# Swaps in a minibinder against a clostridial anti-sigma factor antagonist

The target is an anti-sigma factor antagonist from Clostridia: MQQAKALQDRVTVVLAGELDHYTASQIRAQLDEILQDPTLNHLVLDMGNLTFMDSSGIGVLLGRLRILQMRGGSLSVKNMQPPIAKLFRLTGMHRVITVLDEFKGGQSE

The starting minibinder: SNSENIEGMSPEEKEELIKTKKEIREAIVLLLKMMAKNLKIVIKIIEKGEASDPKEKERIESILEDNRDVGEHVIMLAKQL

Predicted complex (target, then binder):
Amino acid sequence: MQQAKALQDRVTVVLAGELDHYTASQIRAQLDEILQDPTLNHLVLDMGNLTFMDSSGIGVLLGRLRILQMRGGSLSVKNMQPPIAKLFRLTGMHRVITVLDEFKGGQSE
Amino acid sequence: SNSENIEGMSPEEKEELIKTKKEIREAIVLLLKMMAKNLKIVIKIIEKGEASDPKEKERIESILEDNRDVGEHVIMLAKQL
């Protein structure tokens, strides 16, 4: 059971549209429902279809990071559009959330 | 943290450390400004008498929970100064 857990303990979720004060509670609730499975240790957010994110998004991501860190797991992001990637860097999120790229796959698979 | 005081740092390494600490200070300020803006939104909802609307109540709670998590990130960043 524990060995099979590594293949089943990661989930990728596609975020689309906008993540702001009006959508944050819905997106938070959707992510929290996925994370109700306590065996999920790693969450990957595919942000390629996310066109806007503000401070509510920073909070949503940090809250989910907290949940995953309490399990000894991780939160990662990929495919950020340039304005969101800049916000990520400016707020220091890259220091606690792994930013994946096309060729950084040695340990993530 | 305490590794910033290692005497063996090259001039380039010292310059990069200074740049990194400046970026951290700027991130903290930006995050604090975001938290203040979030609080202003909550204040407006309450002042308009809209806090009893279930949708606005959920929005207030979400904003305040976000600020707590952002504040914890600020604390983590501050420990790196």
């Amino acid at each position: 059971m524990q060995q099979a857990k590594a293949l089943q303990d990661r989930v990728t979720v596609v975020l689309a549209g906008e993540l702001d004060h009006y959508t944050a509670s819905q997106i938070r609730a959707q992510l929290d429902e996925i994370l109700q499975d306590p065996t999920l240790n790693h969450l990957v957010l595919d942000m390629g279809n996310l066109t806007f994110m503000d401070s509510s998004g920073i909070g949503v991501l940090l809250g989910r990071l907290r949940i995953l860190q309490m399990r000894g797991g991780s939160l990662s992001v990929k495919n950020m559009q340039p304005p969101i990637a800049k916000l990520f860097r400016l707020t220091g999120m890259h220091r606690v959330i792994t930013v994946l790229d096309e060729f950084k796959g040695g340990q993530s698979e | 943290s305490n590794s910033e005081n290692i005497e063996g740092m090259s001039p380039e390494e010292k310059e990069e450390l200074i740049k990194t600490k400046k970026e951290i200070r700027e991130a903290i300020v930006l995050l604090l400004k975001m938290m203040a803006k979030n609080l202003k939104i909550v204040i407006k909802i309450i002042e308009k008498g809209e806090a009893s609307d279930p949708k606005e109540k959920e929005r207030i709670e979400s904003i305040l929970e976000d600020n707590r998590d952002v504040g914890e990130h600020v604390i983590m960043l501050a420990k790196q100064l």

Every structure and binding outcome here is a prediction, and nothing has been measured.

## I41→N + I63→L + H73→S

Binder I41 rests against target H21, which I63 grazes. Binder H73 meets target L62 and V96 and hydrogen-bonds to the T91 backbone. What happens when all three change?

Result: The mutant scores far below the starting design, which remains the template, the best design so far. The model cannot place the mutant reliably, and no single swap can be blamed.

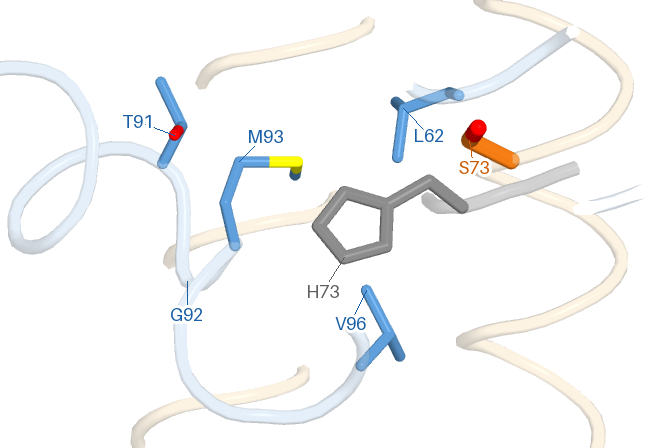
H73→S beside target L62, T91, M93 and V96, with the old side chain gray, the new one orange and target residues blue. The close-ups each come from a single predicted structure, whose polar contacts are dashed; the text counts only contacts that most of the models share.

## M34→V

M34, on the binder's first helix, lies against target S55 and L87. How does valine fare there?

Result: The modelled interaction gets much weaker, with no dependable placement on the target. Short, branched valine probably lacks methionine's reach.

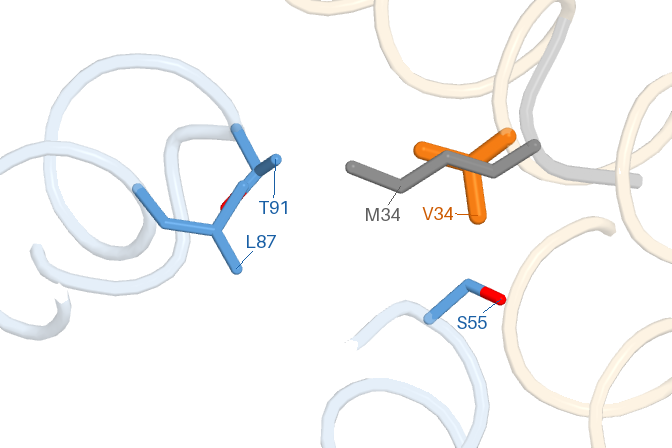
M34→V with target S55, L87 and T91.

## D66→N

On the binder's second helix, D66 forms a salt bridge with target R28 and touches G59. What does removing its charge do?

Result: By the model, this mutant is far more likely to bind, and it becomes the template. N66 keeps the G59 contact and trades the salt bridge for a hydrogen bond to the target's S56 backbone. Binder I41 and R59 lose contact with target H21 and Y22, respectively. Unlike aspartate, asparagine's side chain can donate a hydrogen bond, which may suit a site so near target backbone.

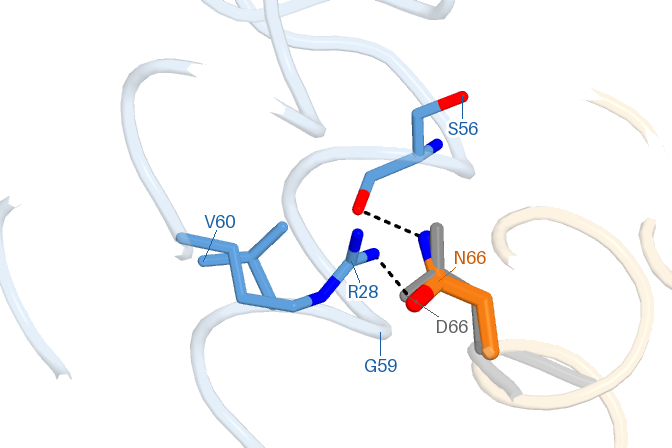
D66→N with target R28, S56, G59 and V60.

## L30→I + R59→K + N66→H

Binder L30 touches target L90 and T91, R59 has no lasting partner, and N66 engages target S56 and G59. How do these swaps play out?

Result: The mutant scores well below the template. I30 keeps only L90, K59 stays unengaged, and H66 touches G59 without the backbone bond. Either lost contact could contribute.

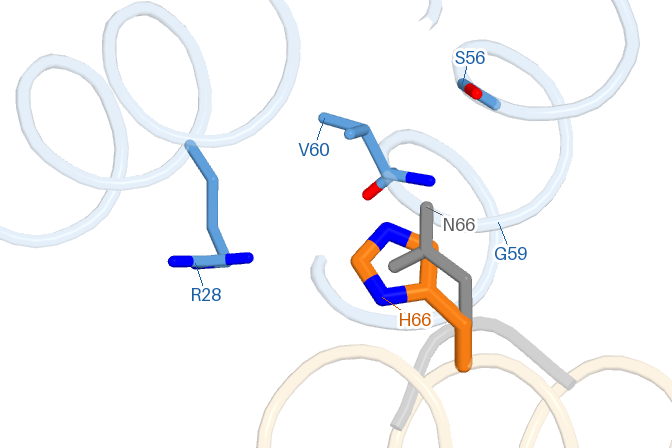
N66→H with target R28, S56, G59 and V60.

## L31→F

Binder L31 leans on target T91 from the first helix. What does an aromatic ring do here?

Result: Predicted binding weakens sharply, and no trustworthy complex emerges. The ring may be too bulky for the space leucine fills.

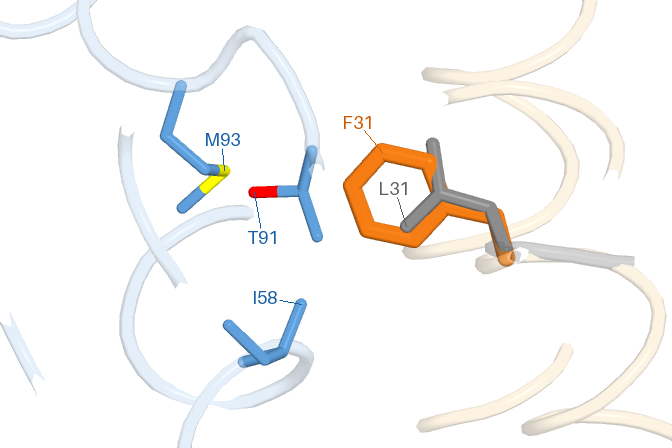
L31→F with target I58, T91 and M93.

## E72→D

Binder E72, on the second helix, forms a salt bridge with target R66. Does a shorter acid matter?

Result: The mutant scores about level with the template, which keeps E72. D72 hardly reaches R66, suggesting that the bridge adds little.

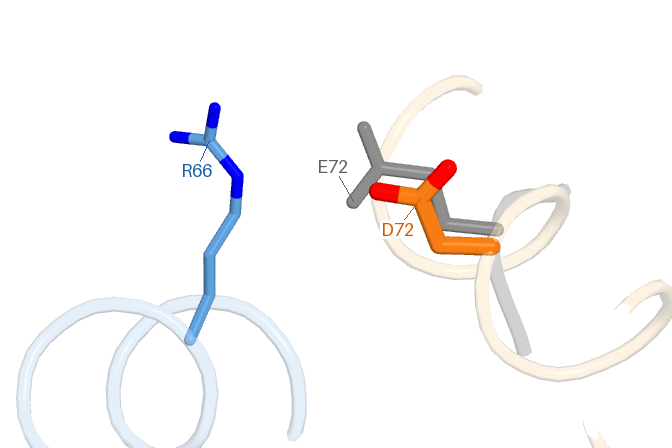
E72→D with target R66.

## D69→Y + E72→D + H73→F

Binder D69 touches target L62 and G63, and E72 pairs with target R66. Binder H73 contacts target L62, M93 and V96 and bonds to the T91 backbone. What comes of two new rings and a shorter acid?

Result: The modelled interaction is essentially unchanged, and the template stands. Y69 touches G63, D72 skims R66, and F73 adds target G92 but lacks the backbone bond. Binder M34, I41 and R59 regain target L87, H21 and Y22, respectively, while binder Q80 loses a hydrogen bond to target R95. Gains and losses may cancel.

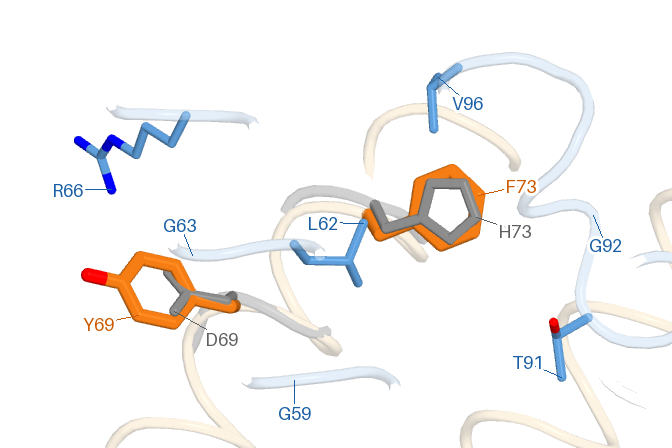
H73→F and D69→Y with target L62, G63, T91, G92 and V96.

## E72→P

What if proline, which often disrupts helices, replaces binder E72, the partner of target R66?

Result: By the model, binding is about as likely as before, and the swap is not kept. The bridge to R66 goes. Binder E65 meets target R28, while binder D69 leaves target L62 for G59 and a salt bridge with R64. These shifts might offset any cost of proline.

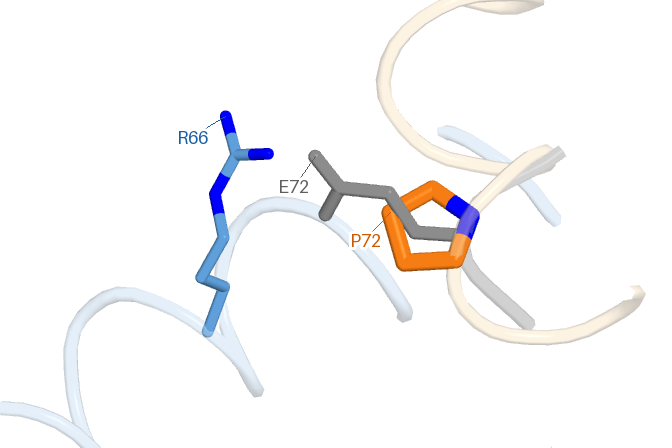
E72→P with target R66.

## L31→H + N66→Y + D69→T

Binder L31 contacts target T91, N66 meets target S56 and G59, and D69 lies against target L62 and G63. What follows from changing both helices here?

Result: The mutant is far less likely to bind, by the model, which finds no convincing arrangement. A polar group at 31 or crowding at 66 could be responsible, but the effects cannot be separated.

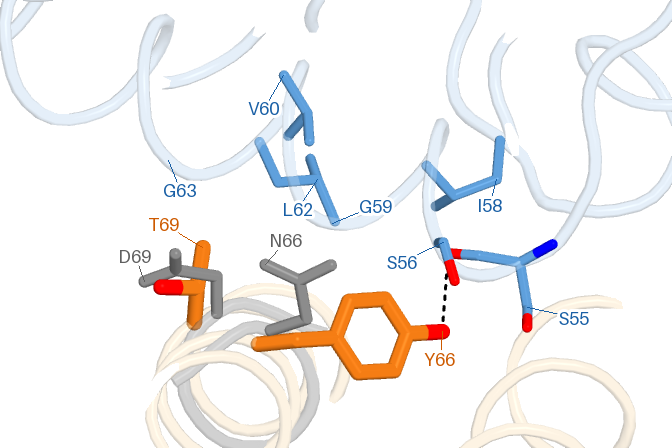
N66→Y and D69→T with target S56, G59, L62 and G63.

## E72→Y

How does tyrosine compare with binder E72 and its salt bridge to target R66?

Result: Predicted binding holds steady, and the template stays. Y72 only brushes R66. With aspartate, proline and tyrosine all tolerated, this position seems to contribute little.

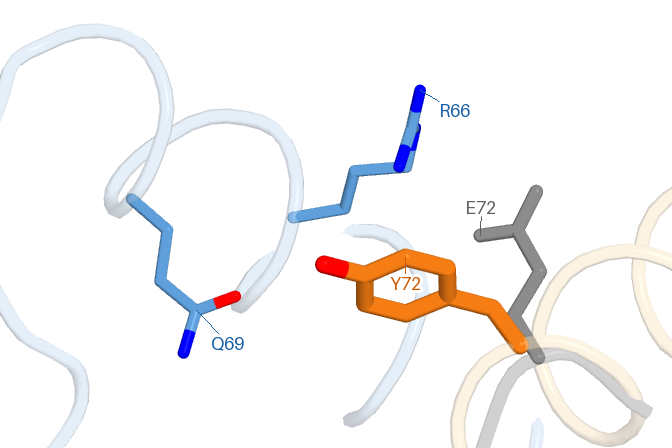
E72→Y with target R66 and Q69.

## L77→N

Binder L77, late in the second helix, lightly touches target T91, G92 and R95. What does a polar amide do there?

Result: The modelled interaction gets weaker. N77 still grazes T91 and R95, and binder Q80 loses its bond to R95. These small changes explain little, though leucine may support the helix better than asparagine does.

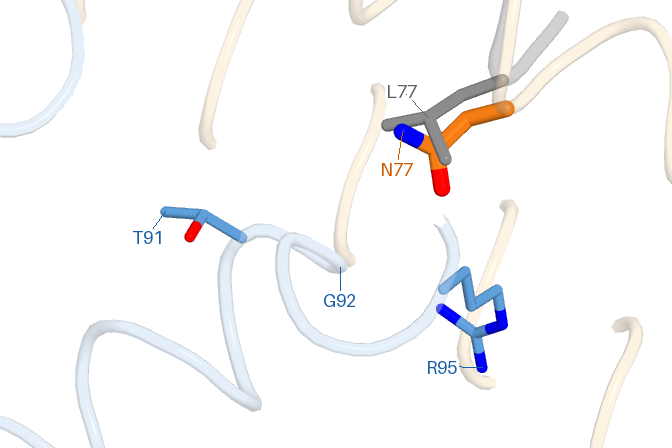
L77→N with target T91, G92 and R95.

## H73→Y

Binder H73 sits among target L62, M93 and V96 and bonds to the T91 backbone. How does a larger polar ring fare?

Result: This mutant scores below the template. Y73 keeps those contacts and even adds a bond to the target's G92 backbone, while binder Q80 loses target R95. The contacts give no clear explanation, since the mutant carrying F73 also loses that bond yet holds level.

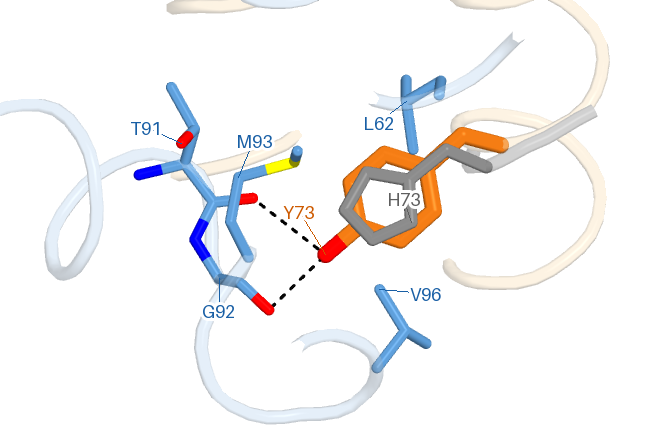
H73→Y with target L62, T91, G92, M93 and V96.

## A27→D + N66→V + M76→H

Binder A27 rests on target T91, N66 engages target S56 and G59, and M76 just reaches target V96. What is the effect of swapping all three?

Result: The modelled interaction becomes far weaker, and the binder's placement is uncertain. Burying a charge at 27 or losing the amide at 66 are plausible causes, neither tested alone.

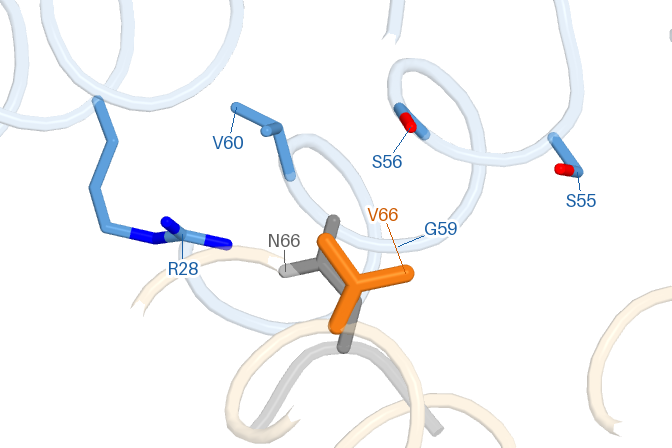
N66→V with target R28, S55, S56, G59 and V60.

## E58→H

Binder E58, early in the second helix, has no consistent target contact in the template. Does histidine make a difference?

Result: The two score about the same, so E58 stays. H58 finds no steady partner either, which probably explains the tie.

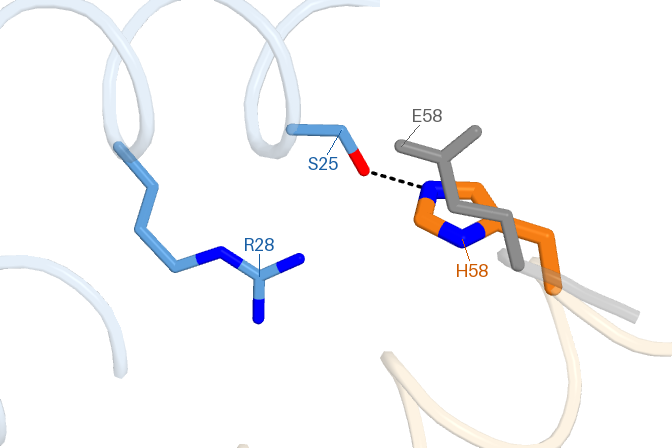
E58→H with target S25 and R28.

## L31→P + N66→D + D69→N

Binder L31 touches target T91, N66 meets target S56 and G59, and D69 contacts target L62 and G63. What if proline enters the first helix while the amide and acid trade places?

Result: The mutant falls far below the template in predicted binding. P31 still touches T91, D66 restores the bridge to target R28 and bonds to S56, and N69 bonds to target R66 and the G59 backbone. Some contacts return elsewhere, but binder H73 loses target M93 and V96. Proline may distort the helix, and aspartate at 66 reverses an earlier gain, so added contacts need not mean a better design.

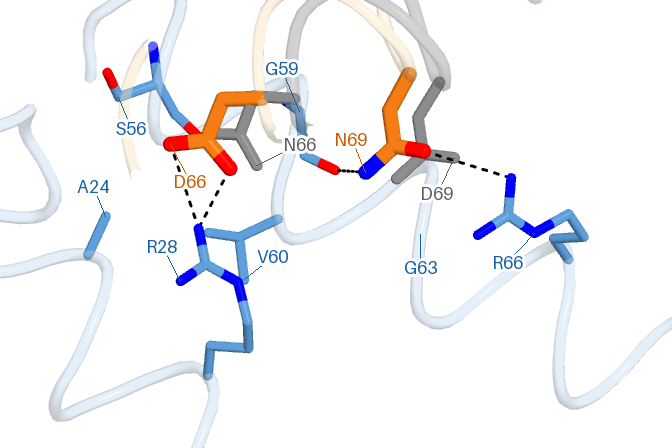
N66→D and D69→N with target R28, S56, G59, G63 and R66.

## N67→Q + D69→Y + E72→D

On the binder's second helix, N67 has no regular partner, D69 touches target L62 and G63, and E72 pairs with target R66. What do a longer amide, a ring and a shorter acid do together?

Result: The modelled interaction gets much stronger, and this mutant becomes the template. Q67 hydrogen-bonds to target S55 and S56, Y69 covers target G59, L62 and G63, and D72 sits free. Binder M34 gains target D54, L87 and a backbone hydrogen bond to S55, while binder H73 loses target V96.

Glutamine's extra length probably brings the serines within reach, and the glycines leave room for a flat ring. The earlier level mutant with Y69 and D72 hints that Q67 matters, but it also carries H73→F, so the credit cannot be assigned.

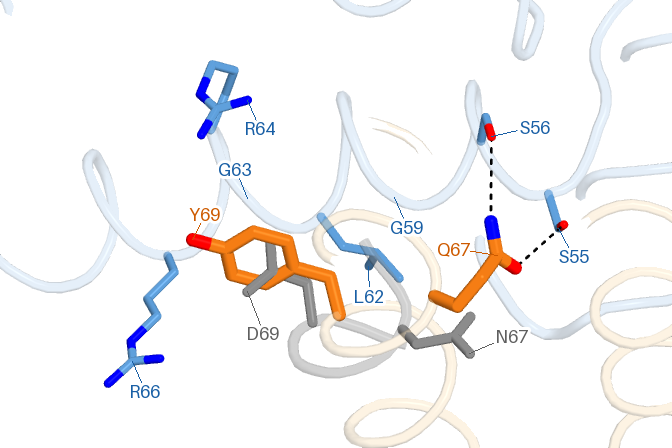
D69→Y and N67→Q with target S55, S56, G59, L62 and G63.

## D66→N + N67→Q + D69→Y + E72→D

The best design overall carries these four swaps and scores far above the start in predicted binding: SNSENIEGMSPEEKEELIKTKKEIREAIVLLLKMMAKNLKIVIKIIEKGEASDPKEKERIESILENQRYVGDHVIMLAKQL

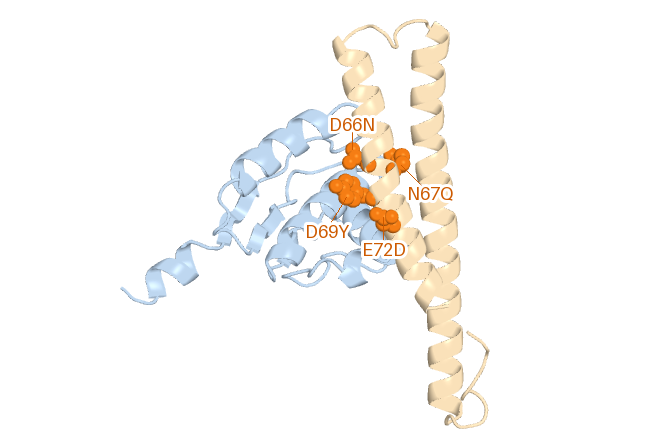
The final complex, with the target pale blue, the binder pale orange and side chains that differ from the start as orange spheres.

What does this target want from a binder?

The predictions favor neutral amides facing target S55 and S56. Binder N66 has the clearest support, and in the final design it bonds to the backbone of target S56 and V60, while binder N38 and Q67 bond to both serines. Nearby, binder Y69 lies over the target's glycines, V70 meets target S55 and I58, and H73 combines nonpolar contact with a bond to the target's T91 backbone.

On the first helix, the favored design sets nonpolar A27, L30, L31 and M34 against the target patch of L87, L90 and T91. Shape appears to matter, with leucine preferred to phenylalanine at 31 and long, flexible methionine to valine at 34.

The predictions also argue against aspartate at binder position 66, tyrosine at 73 and asparagine at 77. Every mutant that replaces N66 fares much worse, although each carries other swaps too. Binder positions 58 and 72 tolerate the changes tried, and neither the salt bridge from D66 nor the one from E72 appears necessary.